Scientist: What surface does this minibinder cover on its target, the NTE family protein RssA from Roseibium aggregatum?

Target: MVGGNSMGALIGAQFAKGDSPDEILENTLALTRKGERPTLPLVSLVGGRRFARSLENMFEGLTFEDLWTPFFTVACDLTQATTEVLDSGPLHFAVRASNSPAGIFPPTLKQGHLLVDGAILNNVPVDAMRDRVGSGQVIAVDVNPREDLVVDASLERFGPLDVLTRLFSRRTEKLPTLPEILVRAGIVGGIAHRDQTKAMADLLIEPPVGRFPLIGYGQAHTIAQVGQDAARARLS

Starting binder: SSDSVFSEEFIRKAEELLRRAEERGIDVSDAYELLFILGVLSGIFEFGAFESENTYLVLNFPGESLEEAFS

Modelled complex:
């Protein structure tokens, strides 16, 4: 069985339907090429229409029930303030719900409930997997180890004049953007419970501490090989 | 075998991803993380982990790659 959250749900659904790493890479790249447009901020900063259509094209009419490997994803039910496990019906719907950051993308509507990215309450759905399988080996892959939201110490003295100076300077100083702040604020509760959730896994696979270094020629092969070796080391 | 590597086509597509991300001035970290997880999946598949009903997989990959949709 495969479970996933956010882009882990997107990749996990493709893996569960039997796509190769090559196919998953190509399909995921097609999503990132079709940028979302800003919209009137009634319920979200963007319309989400292009993303929704891309998922409909990727999964077409496929359902959870059509998959050879059982799959689930998680979303946050804002209406009831609970984690929702999605395991039936159209894949494109469930993957969209799990990939819709609160306030950035429109929530997904299911039977009168508002669904958003599951990161708010449960960023690593290992507890949902335990409830479904009972016993056996649960492997958790957490690709985004938590990093602190880093700001420059100079912002402690930040006044109205400093704001104007930065807006006109075209500097690359580390000031969080509004979308970054909104996403971070939406997932703070899930971050606080992350270590407890991850401790329920039998095996945890994480990328190396920090970012992958730039090593010049062959970076793609090296990064992919690090991931493959991590799996081999855990499964041997 | 432990010497199994990714296909030349996979490597070309992955290098093209990194090149496009750099050309667009986008943070390539999401591209690195995607390649890492695909490497993990390749290792899990090669090991035959899903032929056993006792092995279960949970993936957490944030939606930060969707920020390209704002550009």
């Amino acid at each position: 069985m495969v479970g996933g959250n956010s882009m882990g749900a997107l990749i996990g659904a493709q893996f569960a339907k039997g796509d190769s790493p090559d196919e998953i890479l190509e399909n995921t790249l097609a999503l990132t090429r079709k940028g979302e447009r800003p919209t009137l901020p009634l319920v979200s900063l963007v319309g989400g229409r292009r993303f929704a259509r891309s998922l409909e094209n990727m999964f077409e009419g496929l359902t959870f029930e059509d998959l050879w490997t059982p799959f689930f994803t998680v979303a946050c039910d804002l209406t009831q303030a609970t984690t929702e496990v999605l395991d039936s019906g159209p894949l494109h719907f469930a993957v969209r719900a799990s990939n819709s950051p609160a306030g950035i993308f429109p929530p997904t509507l299911k039977q009168g409930h508002l669904l958003v990215d599951g990161a708010i309450l449960n960023n690593v759905p290992v507890d949902a997997m335990r409830d479904r399988v009972g016993s056996g080996q649960v492997i958790a892959v957490d690709v985004n180890p938590r990093e602190d939201l880093v700001v420059d110490a100079s912002l402690e003295r930040f006044g109205p004049l400093d704001v104007l100076t930065r807006l006109f300077s075209r500097r690359t100083e580390k000031l969080p953007t509004l979308p970054e702040i909104l996403v971070r604020a939406g997932i703070v509760g899930g971050i606080a419970h992350r270590d407890q959730t991850k401790a329920m896994a039998d095996l945890l696979i994480e990328p190396p501490v920090g970012r992958f270094p730039l090593i010049g020629y062959g970076q793609a092969h090296t990064i992919a090989q690090v991931g493959q070796d991590a799996a081999r080391a855990r499964l041997s | 075998s432990s010497d199994s590597v990714f296909s030349e086509e996979f490597i070309r597509k992955a290098e093209e991803l990194l090149r496009r991300a750099e050309e667009r001035g986008i943070d390539v970290s999401d591209a690195y993380e995607l390649l890492f997880i695909l490497g993990v999946l390749s290792g899990i598949f090669e090991f035959g982990a899903f032929e056993s009903e006792n092995t279960y997989l949970v993936l957490n990959f944030p939606g930060e790659s969707l920020e390209e949709a704002f550009s």

Colleague: A broad, largely hydrophobic one with charged edges. The binder's second helix lies among target residues I11, F15, L25, F212 and I223. Its single strand, around positions 56 to 61, pairs with the target's backbone on both sides, along M1 to N5 and Q137 to V143. Its first helix runs past target L25, L29 and A220, and a short third helix ends the chain. All structures and binding changes here are a model's predictions, not experimental observations.

Scientist: Each round is compared with the incumbent, the best design so far. What does L57R, in the binder's strand, do?

Colleague: Predicted binding is reduced. L57 rests against target F15 and I139 while its backbone pairs with M1 and G3. With arginine the complex cannot be placed reliably, probably because a charge is costly in so hydrophobic a site. Leucine stays.

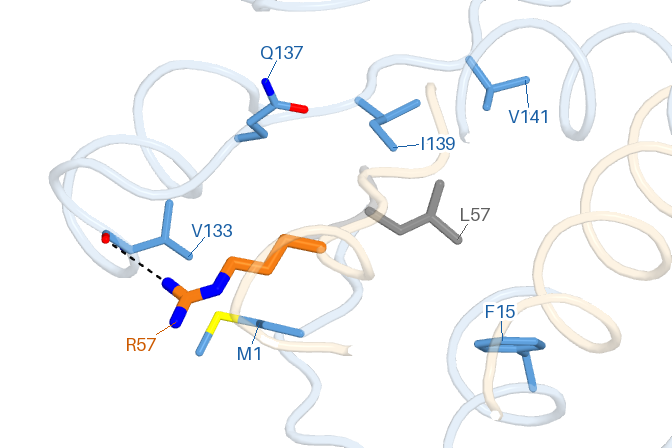
L57R near target M1, F15, I139 and V141, with the old side chain gray, the new one orange and target residues blue. In every panel, a dashed line is a polar contact in that particular model; the text goes by what most predictions agree on, which may be fewer bonds.

Scientist: And E46V, late in the second helix?

Colleague: It is predicted to be strongly deleterious, and is dropped. E46 hydrogen-bonds to target Q228 and forms a salt bridge with R232. Valine can do neither, and its branched side chain suits helices poorly. No dependable binding arrangement emerges, so the cause is uncertain.

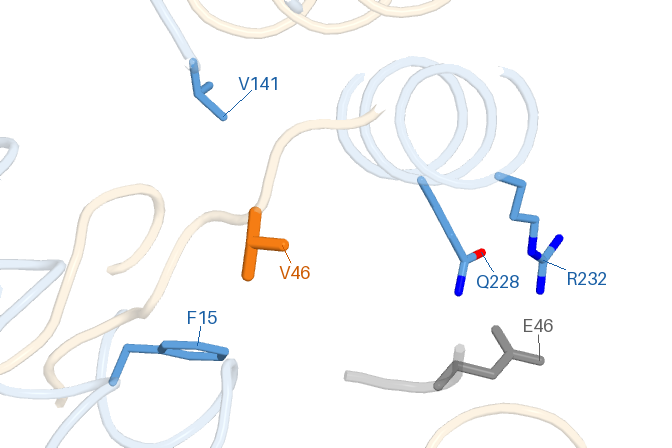
E46V laid onto the earlier design's pose, with target F15, V141, Q228 and R232.

Scientist: What about E46D at the same position?

Colleague: Predicted binding is essentially unchanged, so glutamate remains. The shorter aspartate makes no lasting contact with the target, which suggests that the bonds to Q228 and R232 are dispensable. Valine's problem may instead be its shape or lack of charge.

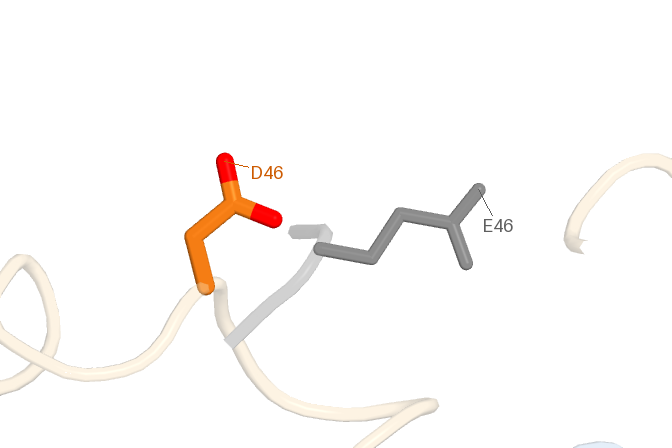
E46D, with the old binder laid onto the new pose and no target residue near enough to draw.

Scientist: How does G39H, in the middle of that helix, fare?

Colleague: The modelled interface deteriorates sharply. G39 comes close enough to target Q228 for a backbone-to-backbone hydrogen bond, and the histidine variant has no trustworthy docked position. Such a close approach probably leaves no room for a ring, so glycine is kept.

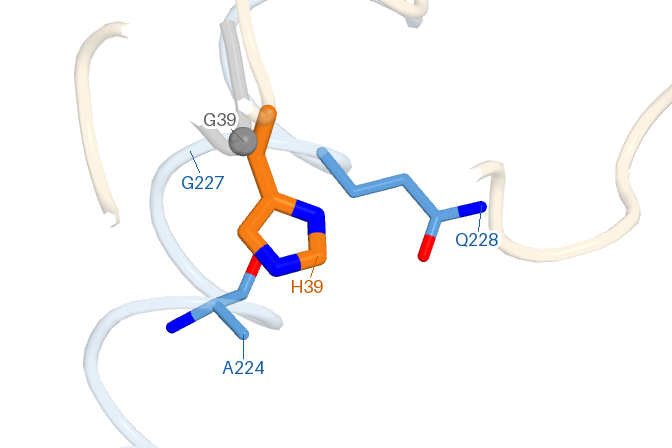
G39H beside target A224, G227 and Q228.

Scientist: Back in the strand, what happens with L57F?

Colleague: It is predicted to be neutral. Phenylalanine preserves the backbone pairing with target M1 and G3 and the contact with I139, though it loses F15. Taken with the arginine result, this suggests that hydrophobic character matters more here than exact shape. The incumbent keeps leucine.

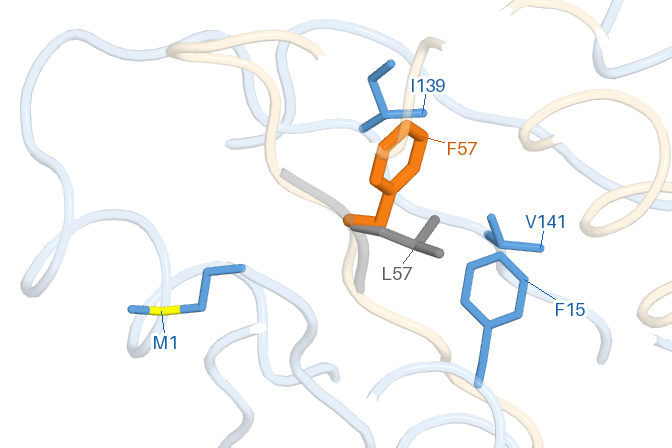
L57F among target M1, F15, I139 and V141.

Scientist: And A69L, in the third helix?

Colleague: Predicted binding is improved, and this becomes the incumbent. Alanine has no persistent target contact, and leucine only grazes target L29. Meanwhile binder K13 gains L29 but loses its salt bridge to E26, A14 meets A220, and E15 moves from A220 to Y217. The benefit may come from this resettling of the first helix, since leucine's own contact explains little.

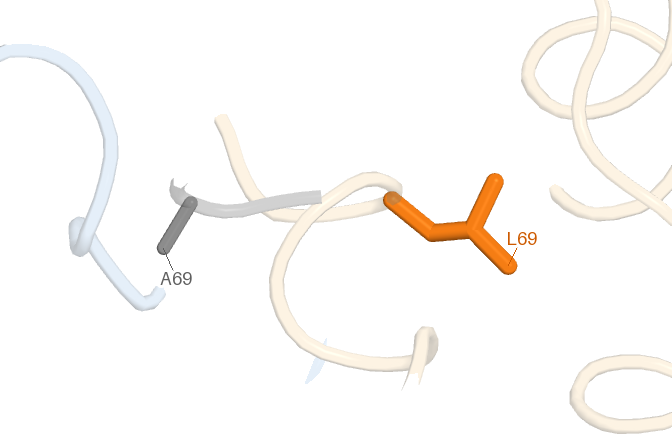
A69L, with the old binder laid onto the new pose and no target residue within drawing range.

Scientist: What does L35F do in the second helix?

Colleague: It is inferior by the score, so leucine stays. L35 sits against target A220 and I223; phenylalanine keeps both and adds L25. Binder F6 shifts from target Q225 toward P21 and D22, and F10 loses P21. The larger ring may disturb the packing of the binder's first helix.

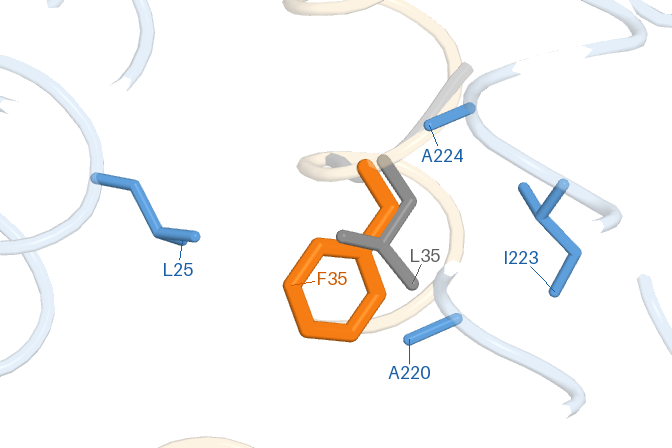
L35F with target L25, A220, I223 and A224.

Scientist: And the charge reversal E33R, in the same helix?

Colleague: The modelled interface improves, and R33 is carried forward. Glutamate simply lies against target V143. Arginine keeps that contact, hydrogen-bonds to the V143 backbone and extends to P145 and F212. Its long aliphatic stem and hydrogen-donating tip plausibly suit a patch offering both nonpolar surface and a backbone carbonyl. Elsewhere, binder K13 regains target E26 and R20 bonds to T32, while L18 loses I215.

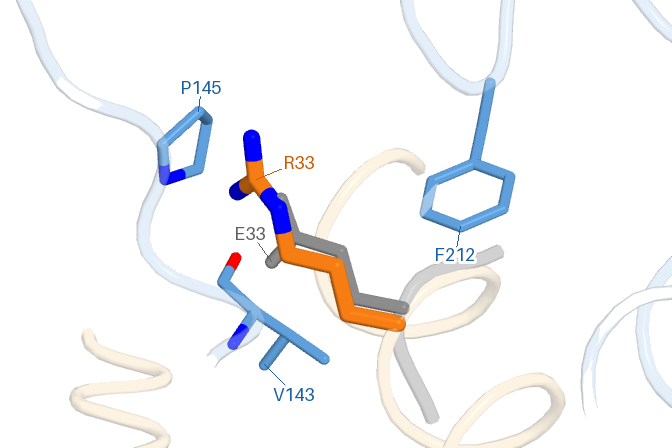
E33R next to target V143, P145 and F212.

Scientist: What about P62F, just after the strand?

Colleague: That is predicted to be deleterious, and is set aside. Proline touches target N144, whereas phenylalanine reaches P101, D117, A119, V183 and I187 and bonds to N144 through its backbone. But binder E68 loses its salt bridge to target R37, and L69 its backbone bond to target R33. Proline may hold the loop in a shape that positions the third helix, which could outweigh the added contacts.

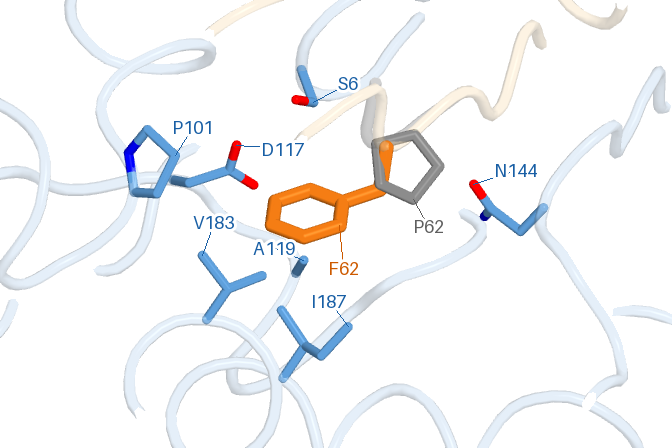
P62F with target P101, D117, A119, N144, V183 and I187.

Scientist: How about N60S, within the strand?

Colleague: Predicted binding is reduced, and asparagine is retained. N60 hydrogen-bonds to target D142. Serine bonds instead to N144 and the N123 backbone, with the strand pairing intact. The salt bridge from binder E68 to target R37 also disappears, so the cost could be local or further away.

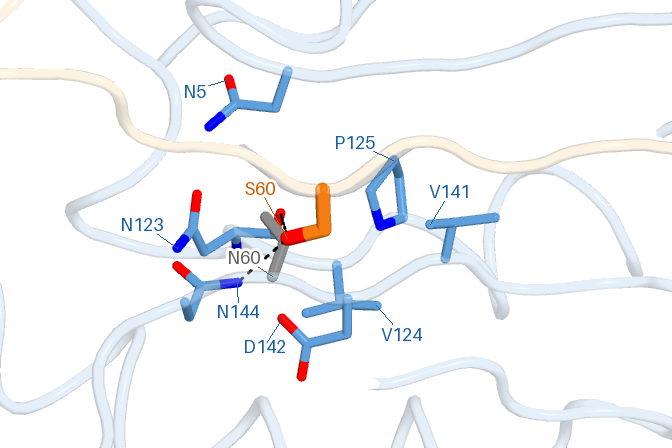
N60S among target N123, V124, D142 and N144.

Scientist: And F47E, at the end of the second helix?

Colleague: The modelled interface is about as good as before. F47 leans on target R232 and S236, while glutamate touches L235. This looks like a tolerant edge where an aromatic ring is optional. The incumbent stands.

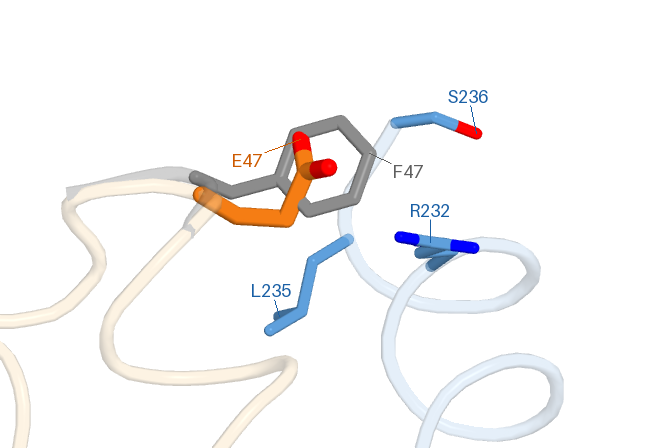
F47E near target R232, L235 and S236.

Scientist: What happens when L38M, L41F, E46D and E68Q come together?

Colleague: Predicted binding is greatly reduced, and none is kept. M38 retains target P21 and I24 but loses L25. F41 adds I11 and I24 to leucine's contact with F15. D46 keeps the salt bridge to R232 and bonds to Q228, while Q68 gives up the salt bridge to R37 and merely brushes K34. E46D was neutral alone in an earlier design, so crowding in the hydrophobic core or the lost charge at 68 seems more likely, but these cannot be separated.

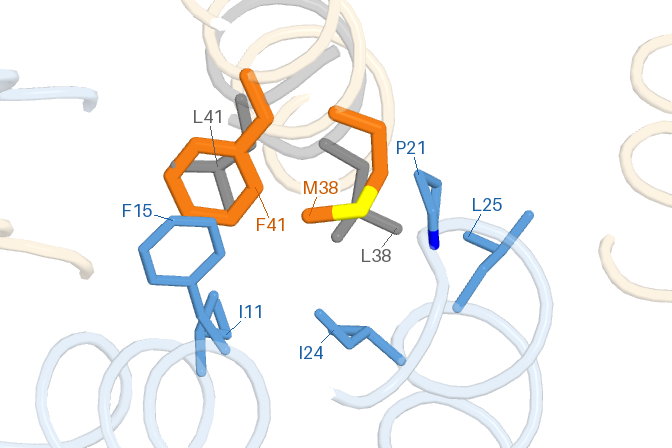
L38M and L41F with target I11, F15, P21, I24 and L25.

Scientist: And the combination of R33E, F36L, Y56F and L66E?

Colleague: It is far inferior by the score and is discarded. No credible complex is predicted, so only the old contacts can guide us. R33E undoes an earlier gain. F36L shrinks a side chain nestled among target I205, P207, F212 and V226. Y56F removes a hydroxyl from a ring lying near M129 and V133, and L66E puts a charge where leucine meets M7. Any of them could contribute.

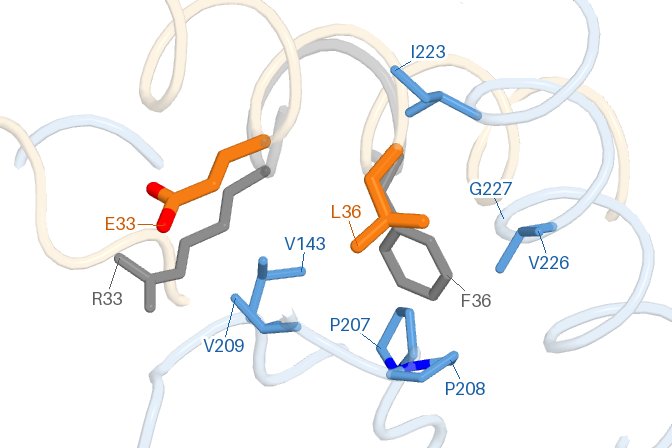
F36L and R33E with target V143, P207, I223 and V226.

Scientist: What does Y56N do alone, in the strand?

Colleague: The modelled interface deteriorates, so tyrosine stays. Y56 covers target M1, M129, V133 and V138. Asparagine keeps the strand pairing and adds hydrogen bonds to the M1 and Q137 backbones, but no longer packs against M1. It probably covers this hydrophobic patch less well than a ring does.

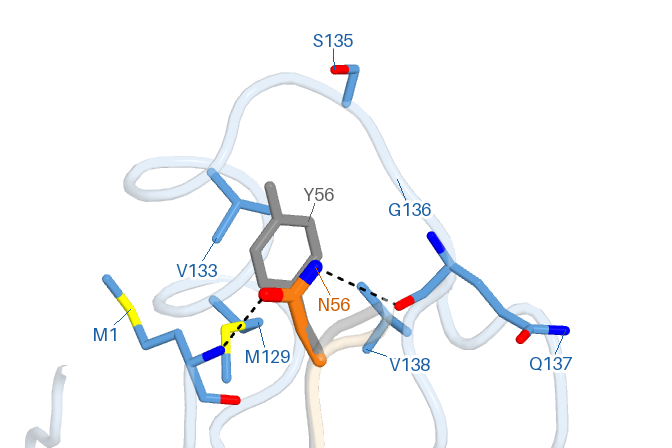
Y56N beside target M1, M129, V133, Q137 and V138.

Scientist: And E68D, in the third helix?

Colleague: It is predicted to be deleterious, and glutamate remains. E68 lies along target R37 and forms a salt bridge with it. Aspartate has the same charge but makes no sustained target contact, apparently because it is too short. The same shortening was tolerated at position 46, so the value of reach depends on the site.

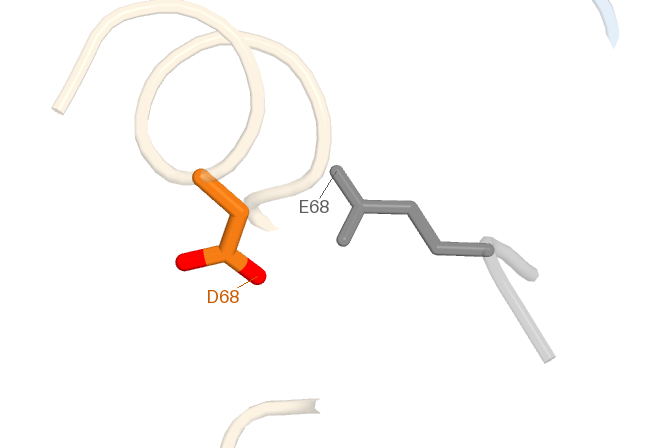
E68D, with the old binder laid onto the new pose and no target residue close enough to show.

Scientist: How does E15R, in the first helix, turn out?

Colleague: Predicted binding is reduced, and the substitution is dropped. Glutamate touches target Y217, and arginine adds G218. However, binder R24 loses target R33 and R37, and binder R20 ends up near the like charge of target R33. More positive charge on this helix may be unfavorable, though the local contacts do not explain the result.

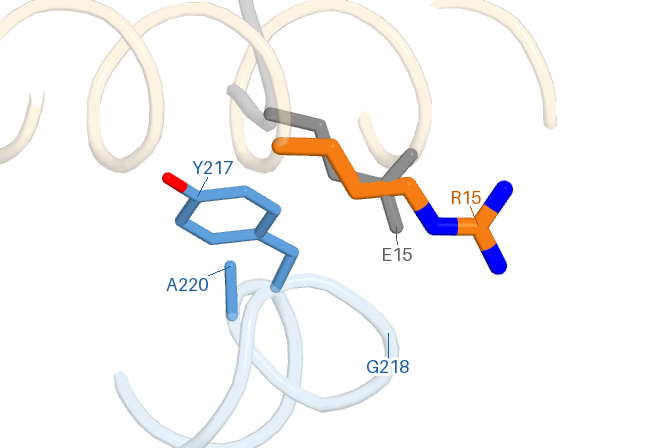
E15R near target Y217, G218 and A220.

Scientist: What about R20I, Y56H, N60S and F70M together?

Colleague: Overall, predicted binding is about unchanged, and the incumbent holds. I20 forfeits arginine's hydrogen bonds to target L29 and T32, but also its proximity to positively charged K34. H56 stays against M129, V133 and V138 and bonds to the M1 and S135 backbones. S60 again trades the D142 bond for N123 and N144, and M70 keeps most of phenylalanine's contacts but loses T32. Since N60S was deleterious alone, something here may compensate for it.

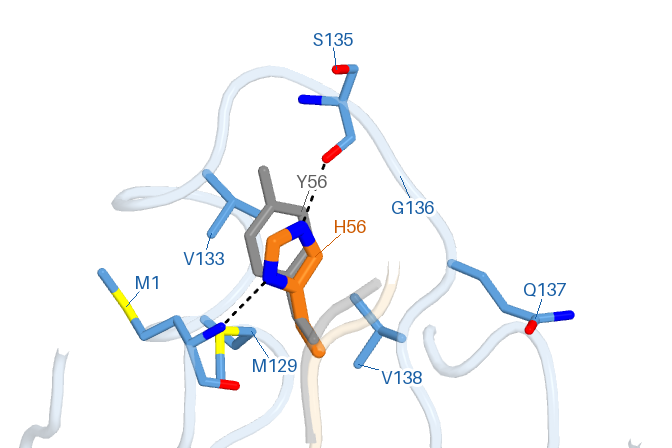
Y56H with target M1, M129, V133, S135 and V138.

Scientist: And D3S, K13M, Y56H and E67M together?

Colleague: That set is predicted to be beneficial and becomes the incumbent. Position 3 stays clear of the target with either residue. M13 gives up lysine's salt bridges to target D22 and E26 but still lies against L25, E26 and L29. H56 again combines ring packing with bonds to the M1 and S135 backbones. M67 keeps M7 and N99 and swaps P101 for F51 and F105, neighbors that should suit methionine better than glutamate. Binder D27 also gains a salt bridge to target R211. No single substitution can take the credit.

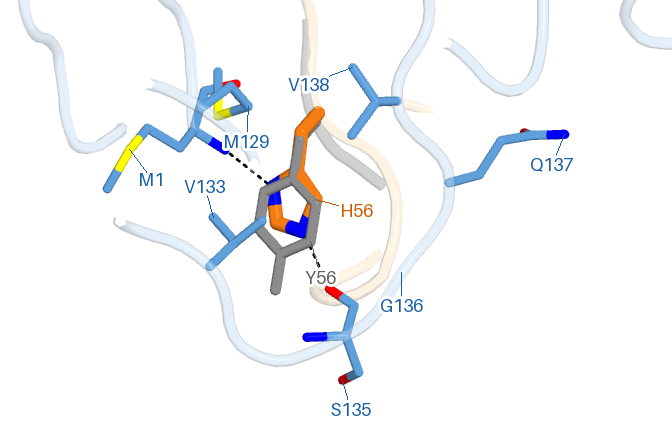
Y56H among target M1, M129, V133, S135, G136 and V138.

Scientist: Which design is best overall?

Colleague: That latest incumbent, which carries D3S, K13M, E33R, Y56H, E67M and A69L. Its modelled interface is confidently placed, and its predicted binding is greatly improved over the start.

Final binder: SSSSVFSEEFIRMAEELLRRAEERGIDVSDAYRLLFILGVLSGIFEFGAFESENTHLVLNFPGESLMELFS

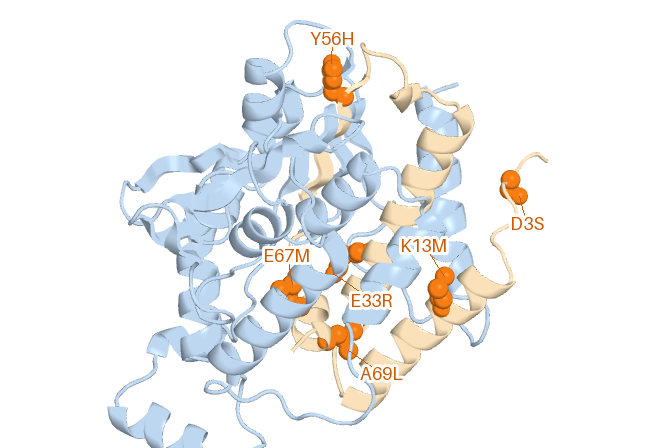
The whole final complex, with the target pale blue, the binder pale orange and side chains that differ from the start as orange spheres.

Scientist: So what does this target want from a binder?

Colleague: The predictions favor a hydrophobic helix alongside a strand that pairs with the target on both sides. In the helix, binder L35, F36, L38 and L41 supply the nonpolar packing, and glycine at 39 allows a close approach to target Q228. Arginine is preferred to glutamate at 33, by target V143 and P145. In the strand, the models favor a ring at 56, tyrosine or histidine, a hydrophobic side chain at 57 and asparagine at 60, with proline following at 62. In the third helix they favor leucine at 69 and glutamate's reach at 68. Methionines at 13 and 67 fit their largely nonpolar surroundings, though they are supported only as part of a group.

Position 47 appears tolerant, and 46 accepts either acidic residue. The predictions argue against a charge at 57, valine at 46, arginine at 15, and bulky rings at 35, 39 or 62, even where a larger side chain touches more of the target.